A phenylalanine on one of the target's helices sits amid a stretch of hydrophobic surface, in contact with two helices of the starting binder. The target is a DUF433 domain-containing protein from the Microgenomates group, possibly just one domain of it, and the binder is a 64-residue helical minibinder. Every structure and binding outcome here is a computational prediction, and none comes from an assay.

Target: MHTYQIFSVEGNEIPFIPKKLFSEYPDIVSDLNIHSGWPCIKNTRIKATDIFMAQVLKGYGIEKMVLDFKSMSIKVTKKELEEACRFTIEWLHALNEKKTTKTSK

Starting binder: MMTAEEYVEKAKKSKKGRKALEKLEKFLDEQIKSGLLSEDIKNSKAYIFFLAMMVYQYLNYDNF

The two are predicted to dock like this:
């Protein structure tokens, strides 16, 4: 059953995320008590998609984000921010690959 | 219940939504040109769902 066929604004359902993706990005976690399980940088309430949107939509550089979070006393590293962006891109890959039905694992 | 297609069309009615969609589509086009995404992704439900998901959060939540 695929989670990305219907988007419900009222429901805020999270699209399918393969467990392999979390294994590749151990600093990105899903906790049902934090943003309903949306992927976040561990030990924070920062969604991986927030970092992606800041970079892609607002043009914020990773170095600027590091400085801004430090000024807010939020402990995140450049590595974690870069992983959040890559996680989000690979999430789209995973959603698309599920359509092709081929799983080598 | 609003579909991803319906939400993308709704988002295009505002200047902020149109600009966000343009930036997302341009970014994704670059990924396709570089070979990081397959060319047929633009016809997939994953593509339109991803656009709707990102734009919805951008327009309706307090981001950086």
């Amino acid at each position: 059953m695929h989670t990305y066929q219907i988007f419900s604004v009222e429901g805020n359902e999270i699209p399918f995320i393969p467990k392999k993706l979390f294994s590749e990005y151990p600093d990105i976690v899903s906790d049902l008590n934090i943003h309903s399980g949306w992927p976040c940088i561990k030990n924070t309430r920062i969604k991986a998609t927030d970092i992606f949107m800041a970079q892609v939509l607002k043009g914020y550089g990773i170095e600027k984000m590091v400085l801004d979070f430090k000024s807010m006393s939020i402990k995140v590293t450049k590595k974690e921010l870069e992983e959040a962006c890559r996680f989000t891109i690979e999430w789209l890959h995973a959603l698309n690959e599920k359509k092709t039905t081929k799983t080598s694992k | 219940m609003m579909t991803a297609e319906e939400y993308v069309e709704k988002a295009k009615k505002s200047k902020k939504g149109r600009k966000a969609l343009e930036k997302l589509e341009k970014f994704l086009d670059e990924q396709i040109k570089s070979g990081l995404l397959s060319e047929d992704i633009k016809n997939s439900k994953a593509y339109i769902f991803f656009l709707a998901m990102m734009v919805y959060q951008y327009l309706n939540y307090d981001n950086f």

That phenylalanine is the target's Phe52. Each design makes one or more swaps in the reference, meaning the best binder so far, which at first is the starting sequence.

## Design 1: L24A

The binder is modified through L24A, and its predicted affinity falls steeply. In the reference, Leu24 on the binder's second helix lies against the target's Phe52 and Leu57. With alanine there, the complex no longer settles into a reliable arrangement. A methyl group presumably cannot fill the space that leucine occupies beside the aromatic ring, so we keep the leucine.

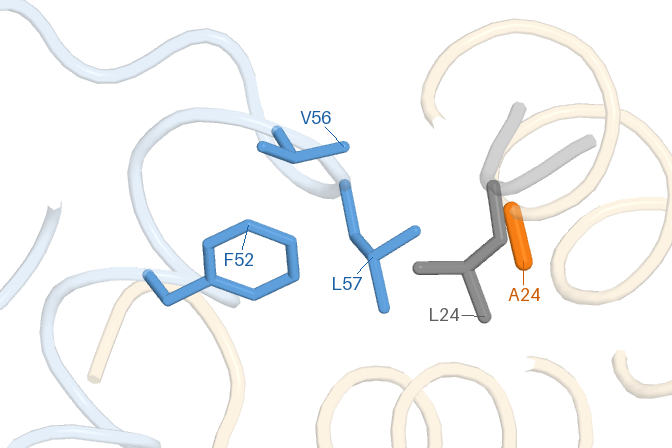
L24A laid onto the earlier design's pose near the target's Phe52, Val56 and Leu57, with the old side chain gray, the new one orange and target residues blue. Throughout, dashed lines are the polar contacts of just the one model drawn; the description keeps to bonds found in a majority of the models.

## Design 2: Y47V

When Y47V is introduced into the reference, predicted binding holds steady. Tyr47, on the binder's third helix, only grazes the target's Leu92, whereas valine nestles against both Leu92 and Leu95. The binder also shifts, gaining some contacts and losing others, including the hydrogen bond from its Leu36 backbone to the target's His93. These changes may cancel out, and the reference stands.

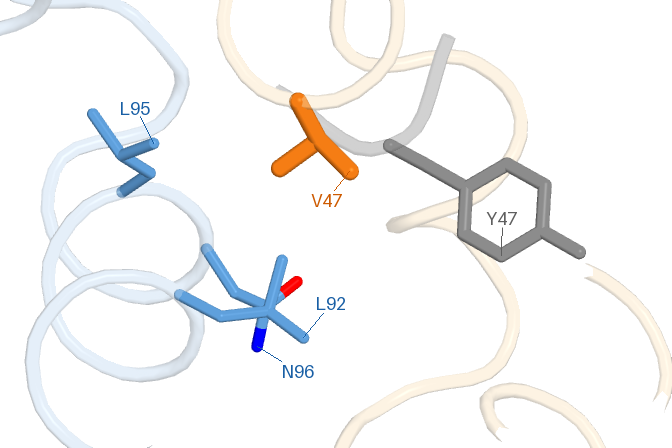
Y47V with the target's Leu92, Leu95 and Asn96.

## Design 3: T3Y

For the T3Y variant, we'd expect stronger binding than the reference's. Thr3, on the binder's first helix, hardly reaches the target's Phe7, while the longer tyrosine rests on Ile6, a contact that the binder's Met1 gives up. Nearby, the binder's Tyr56 trades the target's Phe7 for Glu10. The broad ring probably covers this hydrophobic edge better than a small polar side chain can. This design becomes the reference.

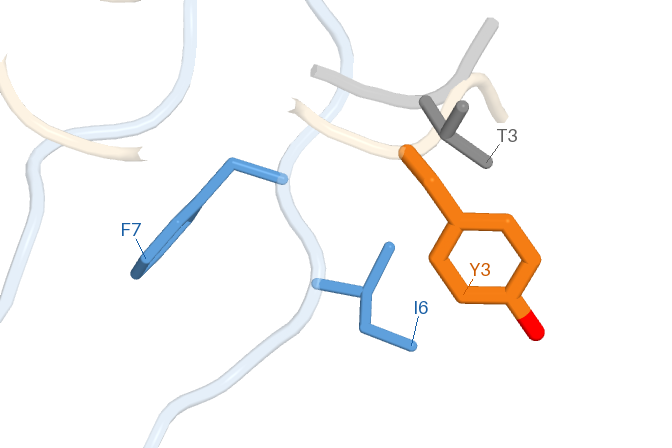
T3Y with the target's Ile6 and Phe7.

## Design 4: L28Y

If we introduce L28Y, we should see essentially unchanged binding. Leu28, on the binder's second helix, touches the target's Leu92, and tyrosine keeps that contact while extending to Phe52. The binder's Phe50, however, leaves Phe52 and picks up the target's Trp91 and Leu95. The new ring seems to redistribute the packing without adding much, and the swap is not kept.

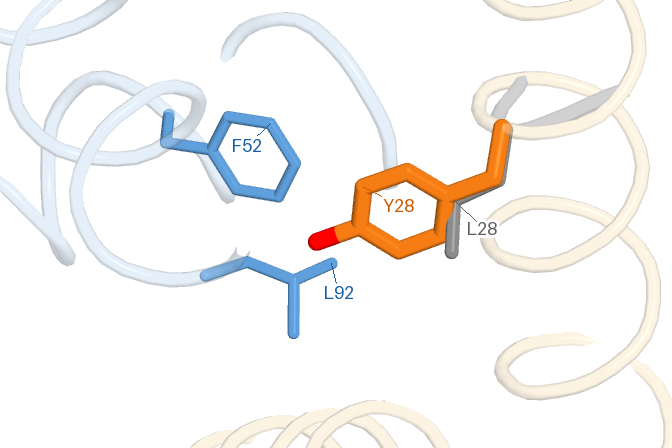
L28Y with the target's Phe52 and Leu92.

## Design 5: Y56H+Q57E

Y56H+Q57E is likely a setback. Both positions lie on the binder's third helix. Tyr56 covers the target's loop from Val9 to Gly11 and hydrogen-bonds to the Gly11 backbone, but histidine reaches only Val9. Gln57 sits against the target's Trp38 and Met53 and hydrogen-bonds to Lys47. Glutamate turns that bond into a salt bridge, yet loses Trp38 and puts a negative charge beside the target's Asp50. Repulsion may offset the bridge, though either swap could be responsible, and we keep neither.

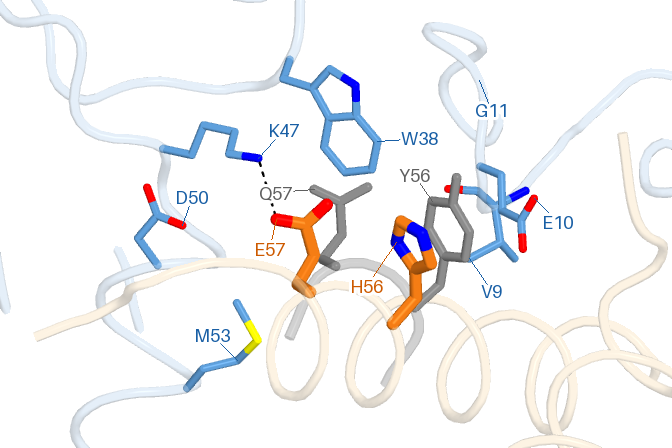
Y56H+Q57E with the target's Val9, Glu10, Gly11, Trp38, Lys47, Asp50 and Met53.

## Design 6: Y3T+Q57E

With Y3T+Q57E, the binder's predicted affinity drops sharply. No dependable binding mode emerges, so we know only what the old residues did: Tyr3 met the target's Ile6, and Gln57 engaged Trp38, Met53 and Lys47. Restoring threonine undoes an earlier gain, but the starting binder docked with threonine there. That suggests the glutamate adds a cost of its own. The reference is unchanged.

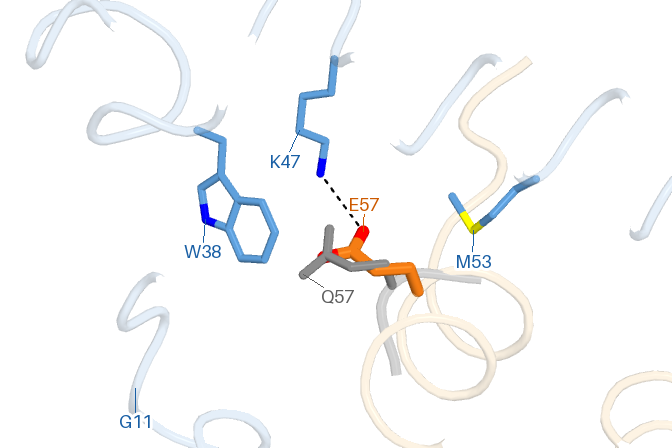
The Q57E swap with the target's Gly11, Trp38, Lys47 and Met53.

## Design 7: K45D+M54I

When K45D+M54I goes into the reference, modelled binding improves. On the binder's third helix, Lys45 has no consistent partner, while aspartate comes up against the target's Lys99. The charges are complementary, although no salt bridge is evident. Further along, isoleucine keeps methionine's contacts with the target's Thr49 and Phe52 and adds Met53, so its compact, branched shape may fit this hollow better. The binder's Ala20 and Leu24 both lose touch with the target's Leu57. We cannot divide the credit, and both swaps enter the reference.

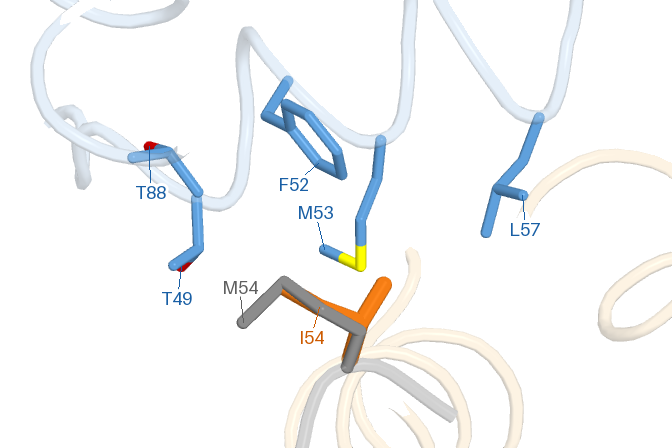
The M54I swap with the target's Thr49, Phe52, Met53, Leu57 and Thr88.

## Design 8: I41L+D62K

For I41L+D62K, we'd expect binding on par with the reference's. In the loop before the binder's third helix, leucine meets the target's Leu92 and Asn96 just as isoleucine does. In the binder's tail, lysine abandons Asp62's salt bridge to the target's Lys58, while the binder's Phe64 gains a contact with Ile51 of the target. The bridge may be worth little, or its loss may be compensated. Neither swap is retained.

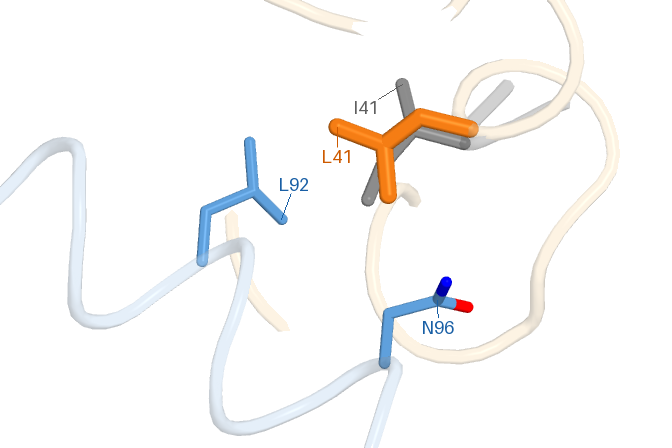
The I41L swap with the target's Leu92 and Asn96.

## Design 9: A4L+L24Y

If we introduce A4L+L24Y, the prediction is much looser binding. Ala4, on the binder's first helix, just brushes the target's Phe7, and Leu24 lies against Phe52. With both enlarged, the binder finds no convincing placement. Given the earlier alanine result, position 24 may need something close to leucine's size, but crowding at position 4 could equally explain this outcome. Both swaps are dropped.

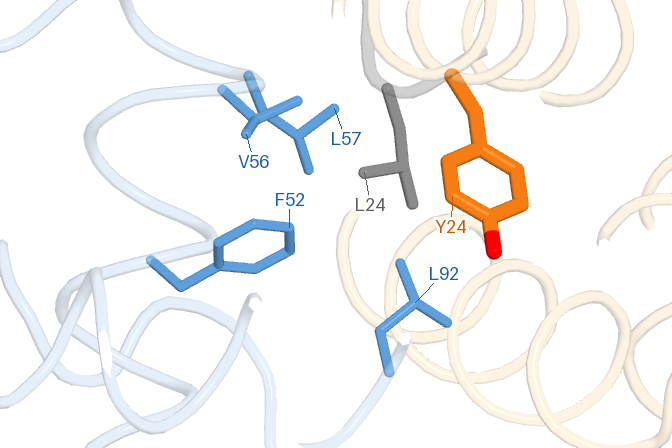
The L24Y swap with the target's Phe52, Val56, Leu57 and Leu92.

## Design 10: I54M+D62G

I54M+D62G is likely a step backward. Methionine at binder position 54 keeps the target's Thr49 and Phe52 but exchanges Met53 for Thr88. Glycine replaces Asp62's salt bridge to the target's Lys58 with a backbone hydrogen bond. Design 8 lost that bridge without evident harm, which points toward isoleucine mattering here, although glycine could also make the tail too flexible. The reference stays.

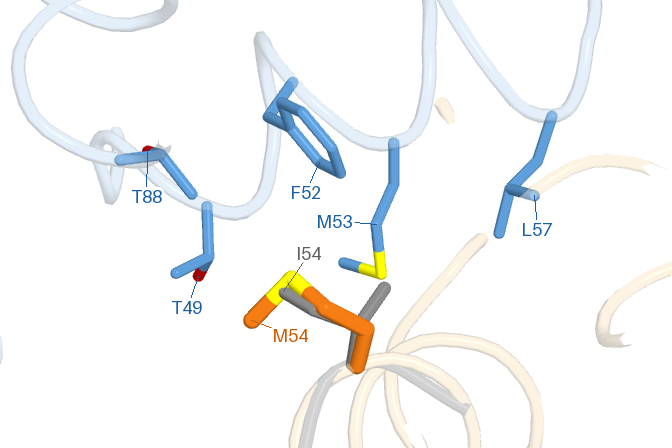
The I54M swap with the target's Thr49, Phe52, Met53, Leu57 and Thr88.

## Design 11: L37N+M53Y

Modified through L37N+M53Y, the binder loses a great deal of predicted affinity. Its loop residue Leu37 normally leans on the target's His93, and its own Met53, on the third helix, fits among the target's Pro15, Trp38 and Trp91. The variant has no well-defined bound position. Asparagine removes a greasy loop contact, and tyrosine puts a rigid, polar-tipped ring where a flexible chain sat. Either could do the damage, and neither is kept.

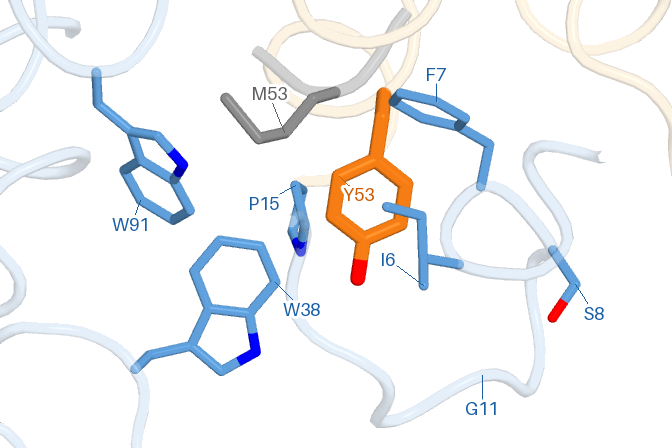
The M53Y swap with nearby target residues, including Phe7, Pro15, Trp38 and Trp91.

## Design 12: M53W+Y56E

When M53W+Y56E is introduced, computed binding declines. Tryptophan at binder position 53 keeps the target's Pro15, Trp38 and Trp91 and adds Thr49, so a large ring can be accommodated. But the binder's Gln57 loses its contact with Trp38, perhaps because it is crowded out. Glutamate at 56 holds on to the target's Val9 and loses Glu10, whose like charge may repel it. The two effects cannot be separated, and the reference stands.

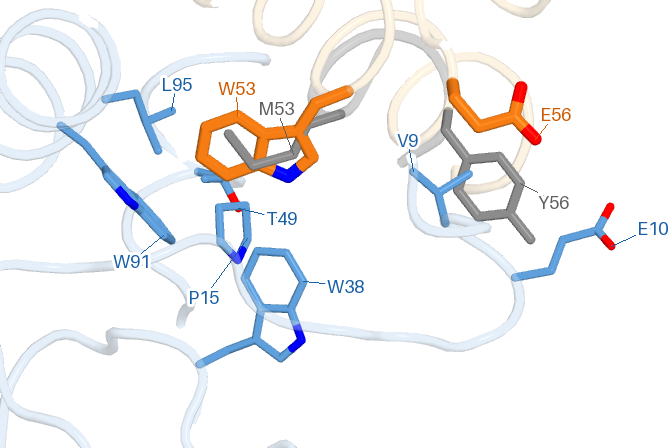
M53W+Y56E with target residues including Val9, Glu10, Pro15, Trp38, Thr49 and Trp91.

## Design 13: Y3L+A4I

For the Y3L+A4I variant, we'd expect far weaker binding than the reference's. Here the reference's Tyr3 rests on the target's Gln5, with Ala4 skimming Phe7, and after the swaps the docking becomes uncertain. This is another poor result with a bulkier residue at position 4, hinting that there is little room beside Phe7. Losing the tyrosine may also contribute. We keep the existing pair.

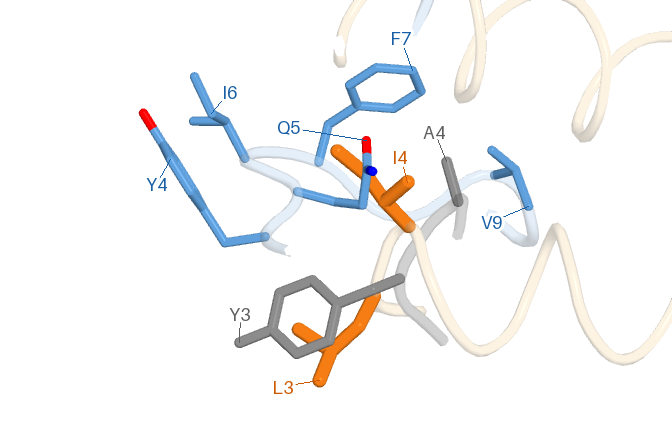
Y3L+A4I laid onto the earlier design's pose, with the target's Tyr4, Gln5, Ile6, Phe7 and Val9.

## Design 14: Y56R

If we introduce Y56R, we should see binding hold about level. The binder's Tyr56 lies over the target's Val9 and Glu10. Arginine keeps the Val9 contact and hydrogen-bonds to the backbone of both residues, while the binder's Gln57 loses its bond to the target's Lys47. An aromatic ring thus appears optional here, provided the side chain is long enough to engage the loop. With no clear gain, tyrosine stays.

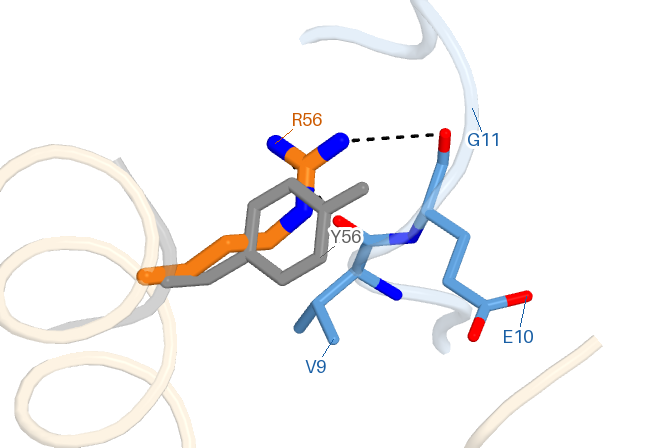
Y56R with the target's Val9, Glu10 and Gly11.

## Design 15: Y61G

Y61G is likely a wash. Tyr61, at the end of the binder's third helix, makes no lasting contact with the target, and neither does glycine. Far away, the binder's Leu37 picks up the target's Ile89, a change with no obvious link to the swap. The position seems to contribute little, and the reference is unchanged.

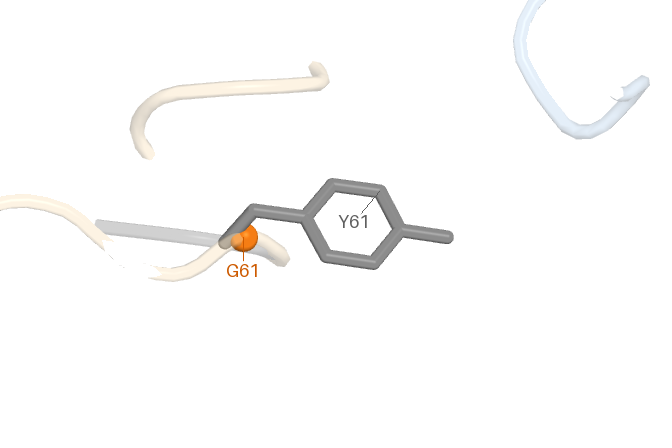
Y61G, with no target residue close enough to be drawn.

## Design 16: Y3K+Q57K

With Y3K+Q57K, the binder's predicted affinity falls a long way, and no trustworthy complex forms. The binder gives up Tyr3's contact with the target's Gln5, along with Gln57, which fits against Trp38 and Met53 and hydrogen-bonds to Lys47 and Thr49. Lysine at 57 would bring a positive charge near the target's Lys47 and could not accept a hydrogen bond from it. That is a plausible cost, though position 3 changes too. Both swaps are discarded.

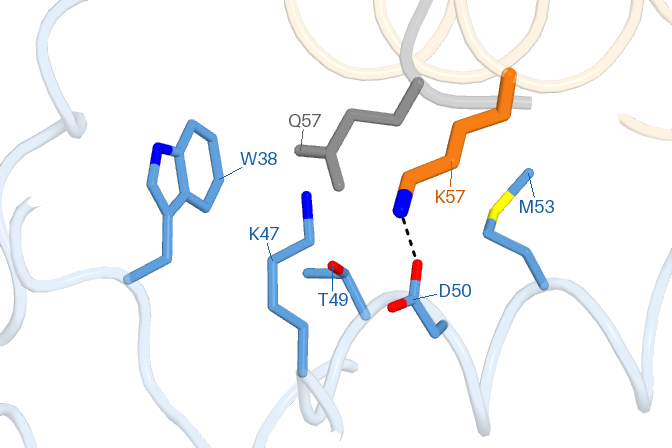
The Q57K swap with the target's Trp38, Lys47, Thr49, Asp50 and Met53.

## Design 17: M1S+S38P

When M1S+S38P is introduced into the reference, predicted binding improves. At the binder's N-terminus, serine gives up methionine's contact with the target's Ser8 and only grazes Phe7. In the loop after the binder's second helix, Ser38 has no regular partner, whereas proline sits against the target's His93. Proline may both add a contact and stiffen the loop, but it is not tested alone. Both swaps are carried forward.

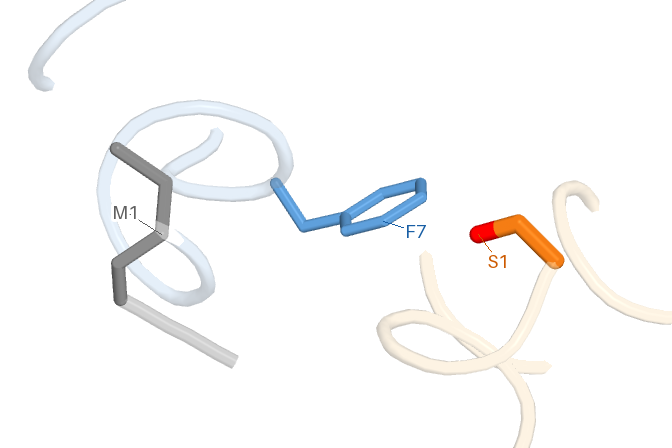
The M1S swap beside the target's Phe7, with the old binder laid onto the new pose.

## What this target wants

The best design overall carries M1S+T3Y+S38P+K45D+M54I. Its interface is modelled with confidence, and it is predicted to bind far better than the starting binder.

Final binder: SMYAEEYVEKAKKSKKGRKALEKLEKFLDEQIKSGLLPEDIKNSDAYIFFLAMIVYQYLNYDNF

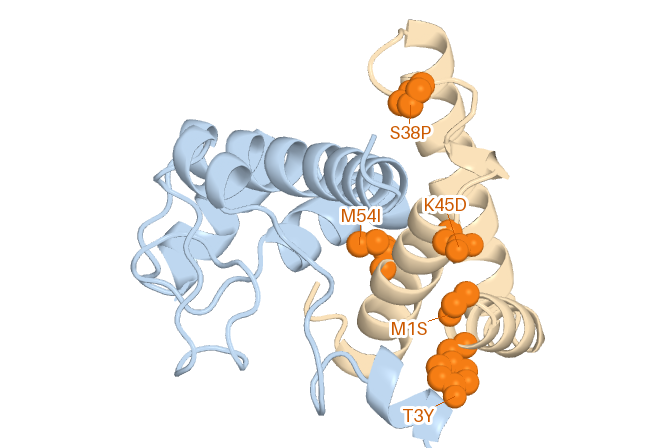
The whole final complex, with the target pale blue, the binder pale orange and the side chains that differ from the start shown as orange spheres.

The predictions favor a well-fitted hydrophobic core around the target's Phe52, built from the binder's Leu24, Phe27, Phe50 and Ile54. Leucine at 24 has the clearest support, and isoleucine at 54 is probably preferable to methionine. Beside this core, the binder's Leu37, Pro38 and Ile41 cover the target helix bearing Ile89, Leu92, His93 and Asn96, with Asp45 supplying an acid in the vicinity of Lys99. Phe64 tucks the tail against the target's Ile51, Ala54, Tyr60 and Phe69, though, like Phe27 and Phe50, it is never swapped.

At the target's N-terminal end, the predictions favor tyrosine at binder position 3 and, less certainly, a small residue at 4. Around the target's Trp38, they lean toward flexible methionine at 53 and neutral, hydrogen-bonding glutamine at 57. Position 56 accepts tyrosine or arginine, while the swaps tried at 28, 41, 47 and 61 make little difference.

The firmest thing to avoid is cutting Leu24 down to alanine. On the weaker evidence of paired swaps, the predictions also disfavor a ring at 24 or 53, extra bulk at 4, a polar residue at 37, histidine or glutamate at 56, and a charge of either sign at 57, where the target's Lys47 and Asp50 both lie close.